The target is an OmpA family protein from Acetobacteraceae.

Target sequence: AVSITVTFPSGSANLTPQAEARLAPLGRALSSADLAPFRFRIEGHTDSVGAASMNMALSERRAAAVRDYLIRQYGVDGARLEAVGLGQTRLLVPTGDGVNEPRNRRVQVINLDG

Starting binder sequence: GSPDADELLLAFVLDNLPPDVDDVIKKILEDAVEAGADIDIVFLPNGNGTITVVVIVRFPDDPNEVRVYEYEFPVDD

Backbone model:
Amino acid sequence: AVSITVTFPSGSANLTPQAEARLAPLGRALSSADLAPFRFRIEGHTDSVGAASMNMALSERRAAAVRDYLIRQYGVDGARLEAVGLGQTRLLVPTGDGVNEPRNRRVQVINLDG
Amino acid sequence: GSPDADELLLAFVLDNLPPDVDDVIKKILEDAVEAGADIDIVFLPNGNGTITVVVIVRFPDDPNEVRVYEYEFPVDD
């Protein structure tokens, strides 16, 4: 599978202009006729700083922000996009608890079909 | 995911990388997708006007074999 990952500032679910620029190829691809039959999961993640319940909520907001952006900016049919938050349960870079790691503060977009 | 969707998604992403990305790496990624590898493309802003793109390739036949490619590009104004 091919997946695309963008990152977020600490404590934020706001897409930065840099993250928006990195989502542009994905947005154009998802709005193309060639990819119209395929569905995608948008997974939100945090680093290990803070309470797990707060990180779960933050990760869900990150996933929703990316989903909403793809719908609004590129017209992707929202039925094709499943947004979920995973909090700090699937770190990209393995760290201990309480570690500020920008690479873990991320949203990953994954094709579901196949 | 679907091999067709994976190939199409990769093609769109590669078309949007800066033109100085080596044709050799593009071929490596296309071959990896055809072979059923898992490819993660991670965009990491560096905070100095550049961005690091990390490409992680994992192979289903050898889960311990992970190939990592890193590239640094200036961000557009």

All structures and outcomes here are computed, so each verdict reflects a predicted interface rather than a measured affinity.

## Mutant 1

What do L9I in the binder's first helix and I56R in its second strand do?

Prediction: The mutant outperforms the starting design in silico and becomes the parent. I9 keeps leucine's contact with target F40 and adds L35, while R56 rests against target L92, which isoleucine only grazed. Better packing at either site may outweigh a lost hydrogen bond between binder S2 and target N111.

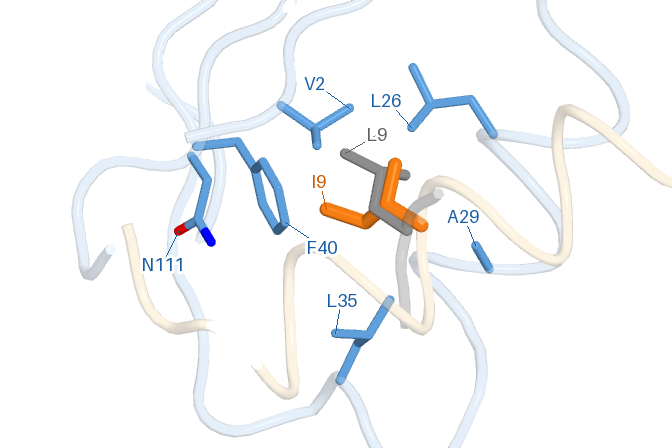
L9I near target L35 and F40, with the old side chain gray, the new one orange and target residues blue. Only one of the repeated predictions is pictured each time, with dashes for its possible hydrogen bonds; the description keeps to bonds found in a majority of the models.

## Mutant 2

What about G1D at the binder's N-terminus and A5E in its first helix?

Prediction: This pair underperforms the parent in silico. Position 1 stays peripheral and E5 still meets target F38, but binder F12 loses target R28. A carboxylate may be a poor neighbor for the F38 ring.

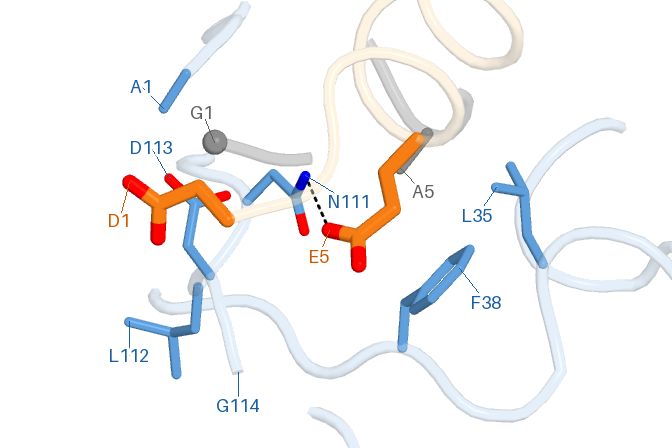
A5E and G1D near target F38, D113 and G114.

## Mutant 3

How does the binder's first strand take D38L and D40M?

Prediction: In silico, the mutant underperforms. The aspartates hydrogen-bond to the target, D38 to the A1 backbone and D40 to S3 and T5. Their nonpolar replacements cannot, and M40's contact with target L92 apparently fails to compensate.

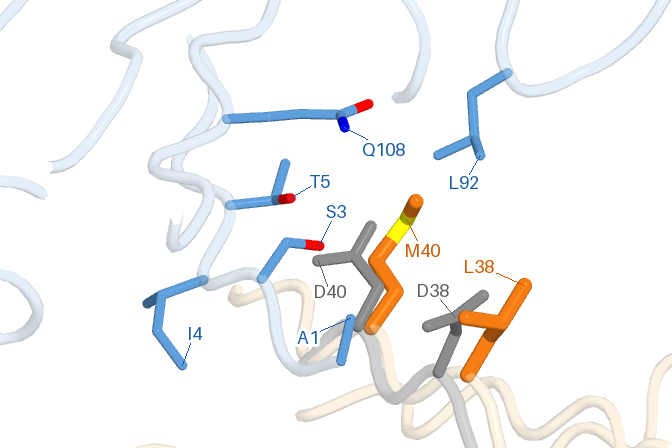
D40M and D38L near target A1, S3, T5 and L92.

## Mutant 4

What happens with V13T in the first helix and L17S in the following loop?

Prediction: The mutant underperforms badly in silico. In the parent, V13 sits against target I4, while L17 has no lasting target contact. Both mutations add polarity and might unsettle the helix, but no reliable pose emerges to explain the result.

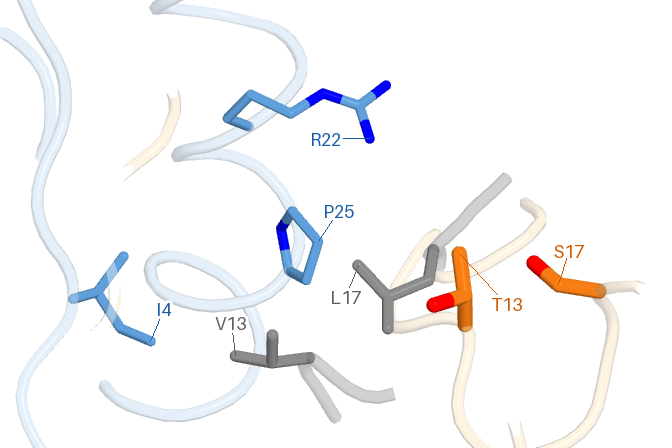
V13T and L17S overlaid on the parent's pose, near target I4, R22 and P25.

## Mutant 5

How do I39F and F43Y, both in the first strand, fare?

Prediction: They underperform by a wide margin in silico. Both retain their backbone pairing, with F39 still against target V2 and Y43 against target I4 and R22. Binder I9 trades target L35 for I4. The extra bulk may fit poorly, though the contacts hardly explain so large a drop.

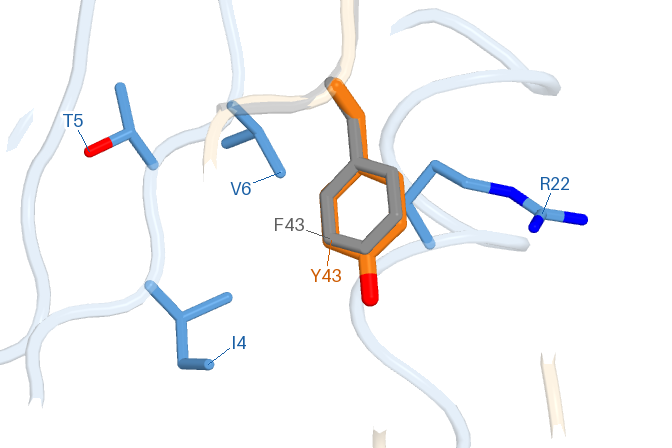
F43Y near target I4, T5 and R22.

## Mutant 6

What comes of L8I and N16S in the first helix?

Prediction: Together they outperform the parent in silico and are carried forward. I8 keeps target D34 and L35. S16 stays against target P25 but gives up asparagine's hydrogen bond to R28. Binder F12 now reaches P25 too, so the helix may sit more snugly.

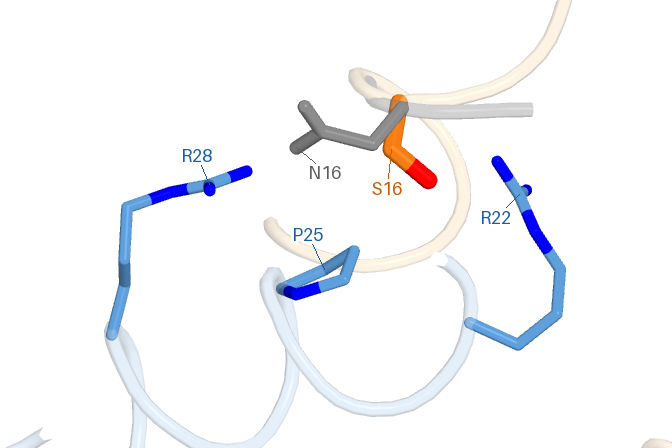
N16S near target R22, P25 and R28.

## Mutant 7

What if the first strand carries D38M and V42H?

Prediction: This version underperforms in silico. H42 keeps valine's contact with target T5, adds a hydrogen bond to it and reaches L92. However, M38 drops the bond to target A1, binder I39 loses contacts with target V2 and S3, and binder R56 leaves L92. These losses seem to dominate.

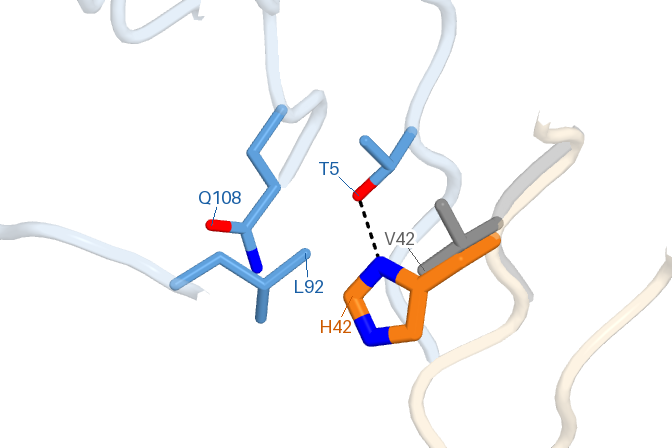
V42H near target T5, L92 and Q108.

## Mutant 8

How does the helix reversion I9L do alongside D40N in the first strand?

Prediction: The combination underperforms in silico. N40 preserves the hydrogen bonds to target S3 and T5, whereas L9 exchanges target L35 and F40 for V2. That suggests poorer helix packing, although removing D40's charge could also matter.

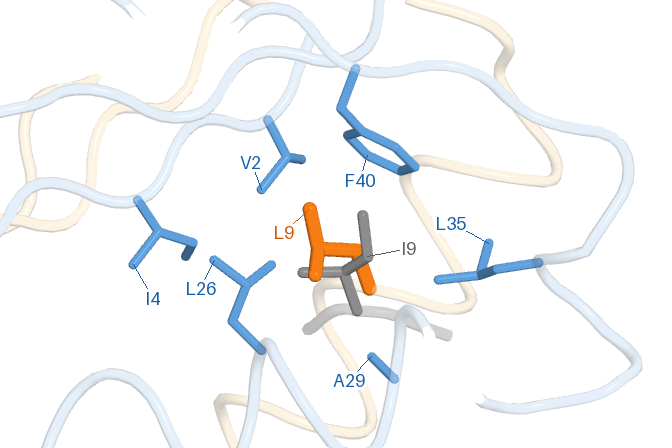
I9L near target V2, L35 and F40.

## Mutant 9

What follows from D4R in the first helix, plus I51L and V54I in the second strand?

Prediction: The trio outperforms in silico, giving a new parent. I54 reaches target R103, which valine did not, and L51 keeps target R22. Position 4 has no stable target contact before or after. Binder I9 also gains target I4, and binder F43 and L44 engage target T7, so the benefit may be distributed.

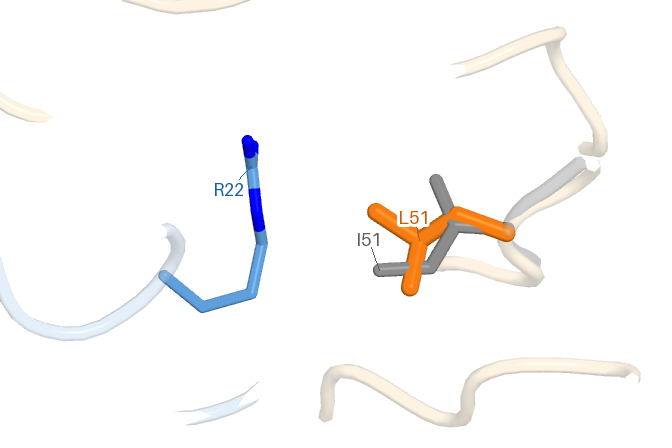
I51L beside target R22.

## Mutant 10

What do F12E in the first helix and L51E in the second strand bring?

Prediction: The mutant outperforms its parent in silico, and both glutamates stay. E12 retains packing with target P25 and A29 and turns the R28 contact into a salt bridge. E51 does likewise with target R22 and hydrogen-bonds to Q18. Glutamate plausibly suits both sites because its methylenes pack while its tip pairs with arginine.

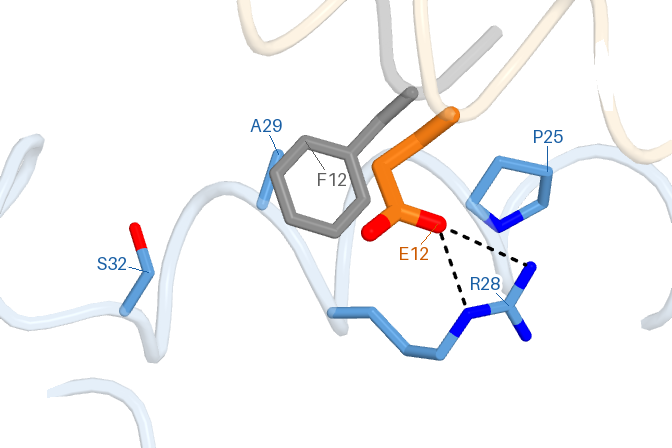
F12E near target P25, R28 and A29.

## Mutant 11

How about A11D in the first helix with E72R in the third strand?

Prediction: In silico, it is roughly a tie, and the parent stays. Neither position steadily contacts the target in either design, which may explain why so little changes.

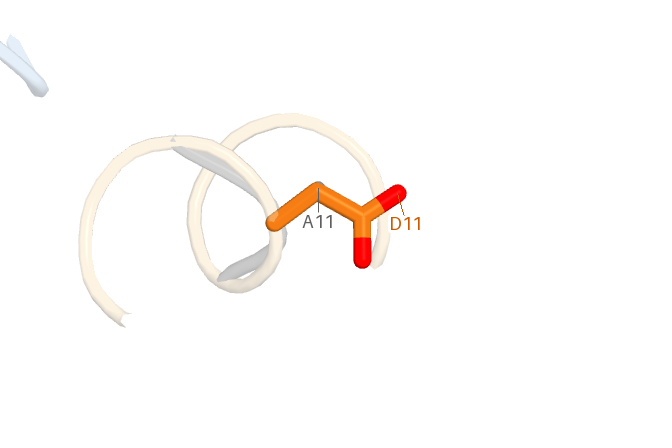
A11D, with no target residue close enough to draw.

## Mutant 12

What is the effect of V13S in the first helix and V42S in the first strand?

Prediction: The mutant underperforms heavily in silico. S13 loses valine's light touch on target I4 and P25, S42 only skims target T5, and the binder adopts a different pose. One or both valines may help hold the parent's arrangement together.

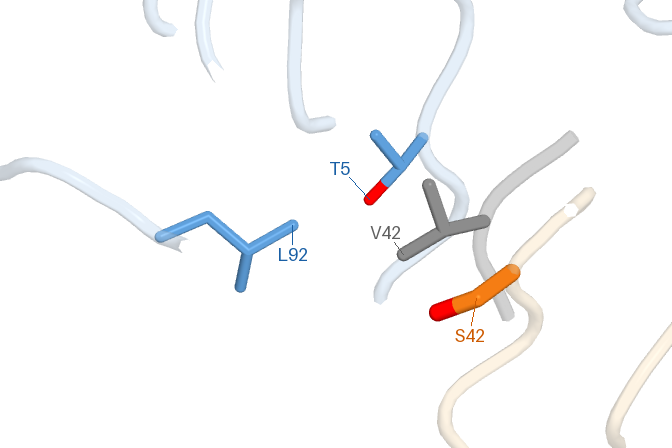
V42S near target T5 and L92.

## Mutant 13

Where do D6I in the first helix and I54R in the second strand lead?

Prediction: They underperform sharply in silico. I6 still touches target V2 but loses aspartate's hydrogen bond to that residue's backbone and its contact with A1. R54 puts a positive charge beside target R103, where isoleucine packed. Both the missing bond and charge repulsion are plausible costs.

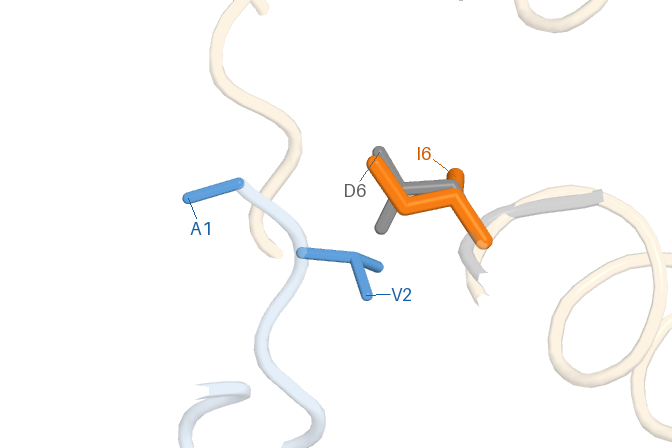
D6I near target A1 and V2.

## Mutant 14

How do A5S in the first helix and D40H in the first strand compare with the parent?

Prediction: They about match it in silico and are not kept. S5 loses target L35 but hydrogen-bonds to N111. H40 keeps the bond to target T5, loses the one to S3, and lies against both residues plus L92 and Q108. Gains and losses appear to cancel.

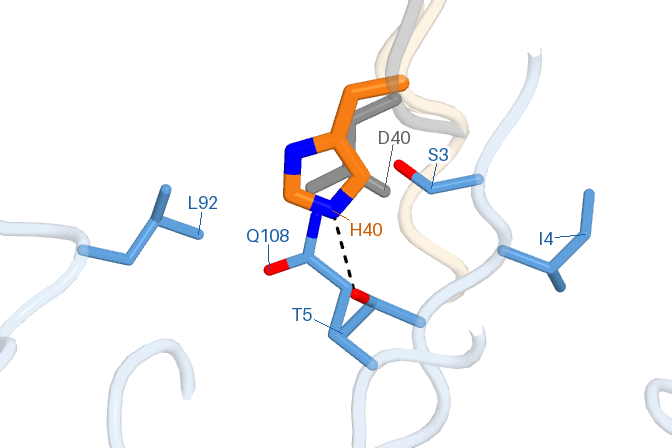
D40H near target S3, T5, L92 and Q108.

## Mutant 15

What happens when I9M in the first helix joins the strand mutations D38W and E51H?

Prediction: In silico, this mutant greatly underperforms. M9 gains target V2 but loses I4 and L26, and W38 lacks the hydrogen bond to target A1. H51 still touches target Q18 and R22, without glutamate's hydrogen bond or salt bridge. Any of the three could contribute.

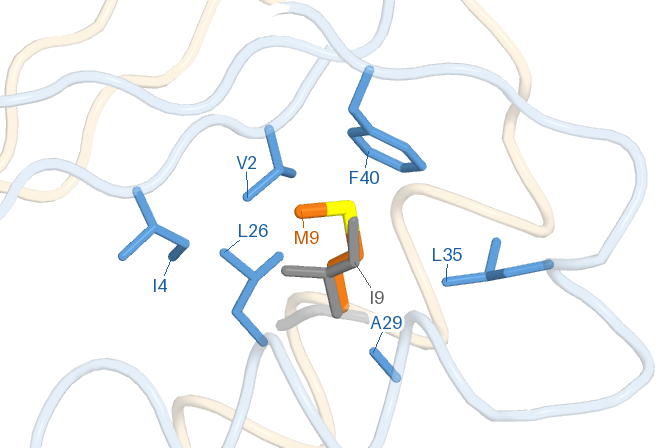
I9M near target V2, I4, L26, L35 and F40.

## Mutant 16

What do F43V and P45I do in the first strand?

Prediction: The pair underperforms severely in silico. V43 keeps its backbone pairing and target R22 but no longer reaches target I4. I45 adds target A19 to proline's Q18 contact, while binder E51 loses Q18. New backbone bonds to target T7 apparently cannot offset losing the aromatic ring, proline's rigidity, or both.

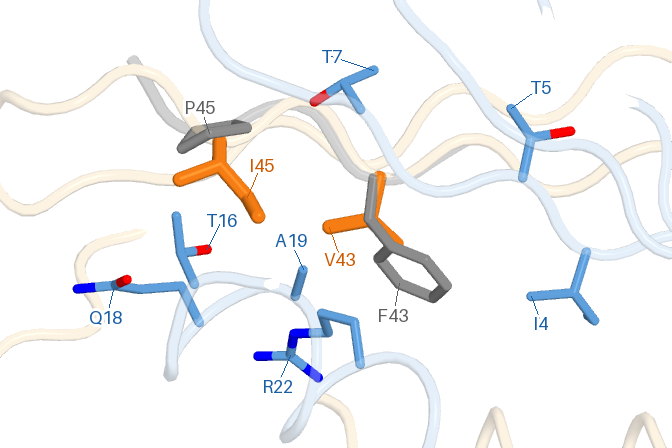
F43V and P45I near target I4, T7, Q18, A19 and R22.

## Mutant 17

And S16F in the first helix with F43I in the first strand?

Prediction: This mutant also underperforms by far in silico. F16 lies against target R22 and P25, which serine only brushes in the parent. But I43 loses target I4, and binder I9 loses target I4 and L26. Disrupted hydrophobic packing is again a likely cause.

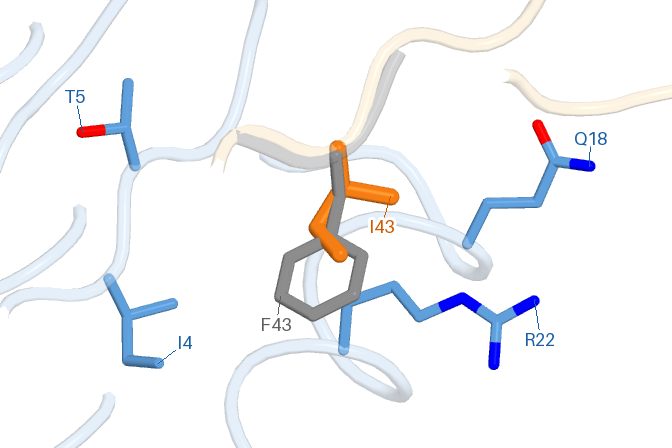
F43I near target I4, T5 and R22.

## Mutant 18

How do the strand mutations V42T and E51Y turn out?

Prediction: They underperform the parent in silico. T42 meets target T5 as valine does. Y51 hydrogen-bonds to target R22 but forfeits the salt bridge and the Q18 contacts, suggesting that a neutral partner serves this site less well.

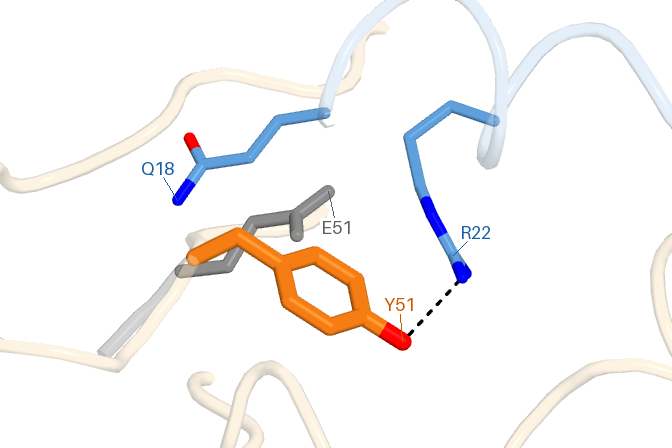
E51Y near target Q18 and R22.

## Mutant 19

What results from S16E in the first helix and R56T in the second strand?

Prediction: The mutant underperforms steeply in silico. E16 gains a salt bridge to target R28, already E12's partner in the parent, so it may add little. Meanwhile, the shorter T56 loses target L92, and binder I39 loses contacts with target V2 and S3.

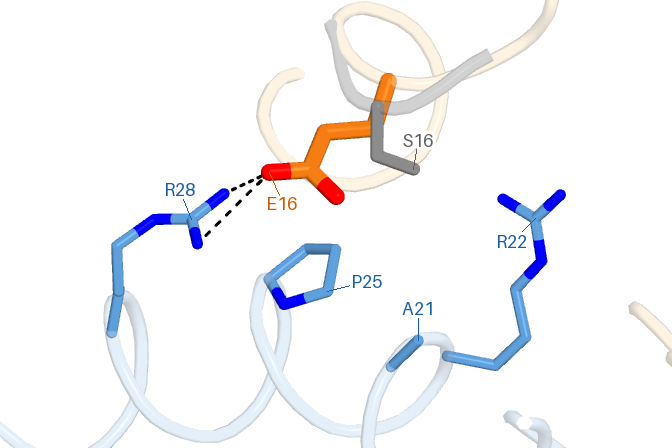
S16E near target R22, P25 and R28.

## What this target wants

The best design is mutant 10, which far outperforms the start in silico and has a confidently predicted interface. It carries D4R, L8I, L9I, F12E, N16S, I51E, V54I and I56R.

Final binder sequence: GSPRADEIILAEVLDSLPPDVDDVIKKILEDAVEAGADIDIVFLPNGNGTETVIVRVRFPDDPNEVRVYEYEFPVDD

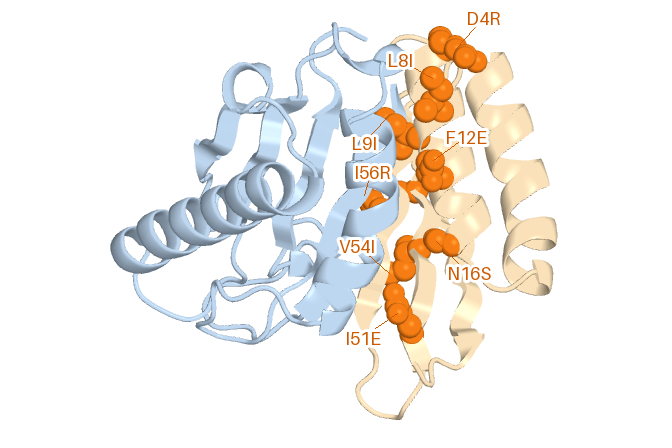
The final complex, with the target pale blue, the binder pale orange and side chains that differ from the start as orange spheres.

The predictions favor a binder that pairs backbone to backbone with target A1, S3 and T5, here through binder A37, I39, I41 and F43. Alongside, they favor hydrophobic side chains: binder I9 against target I4, L26, L35 and F40, binder I8 against target L35, and binder F43 spanning target I4 and R22.

Around that core, the preferred design sets binder E12 and E51 opposite target R28 and R22. Binder D6, D38 and D40 hydrogen-bond to the target's first strand, though histidine at 40 is tolerated alongside A5S. Binder I54 and R56 extend the packing to target R103 and L92.

The predictions disfavor mutants with polar replacements for binder V13 or V42, substitutes for F43, nonpolar residues at 6 or 38, or a positive charge facing target R103. Because every mutant combines mutations, these single-position preferences remain inferences.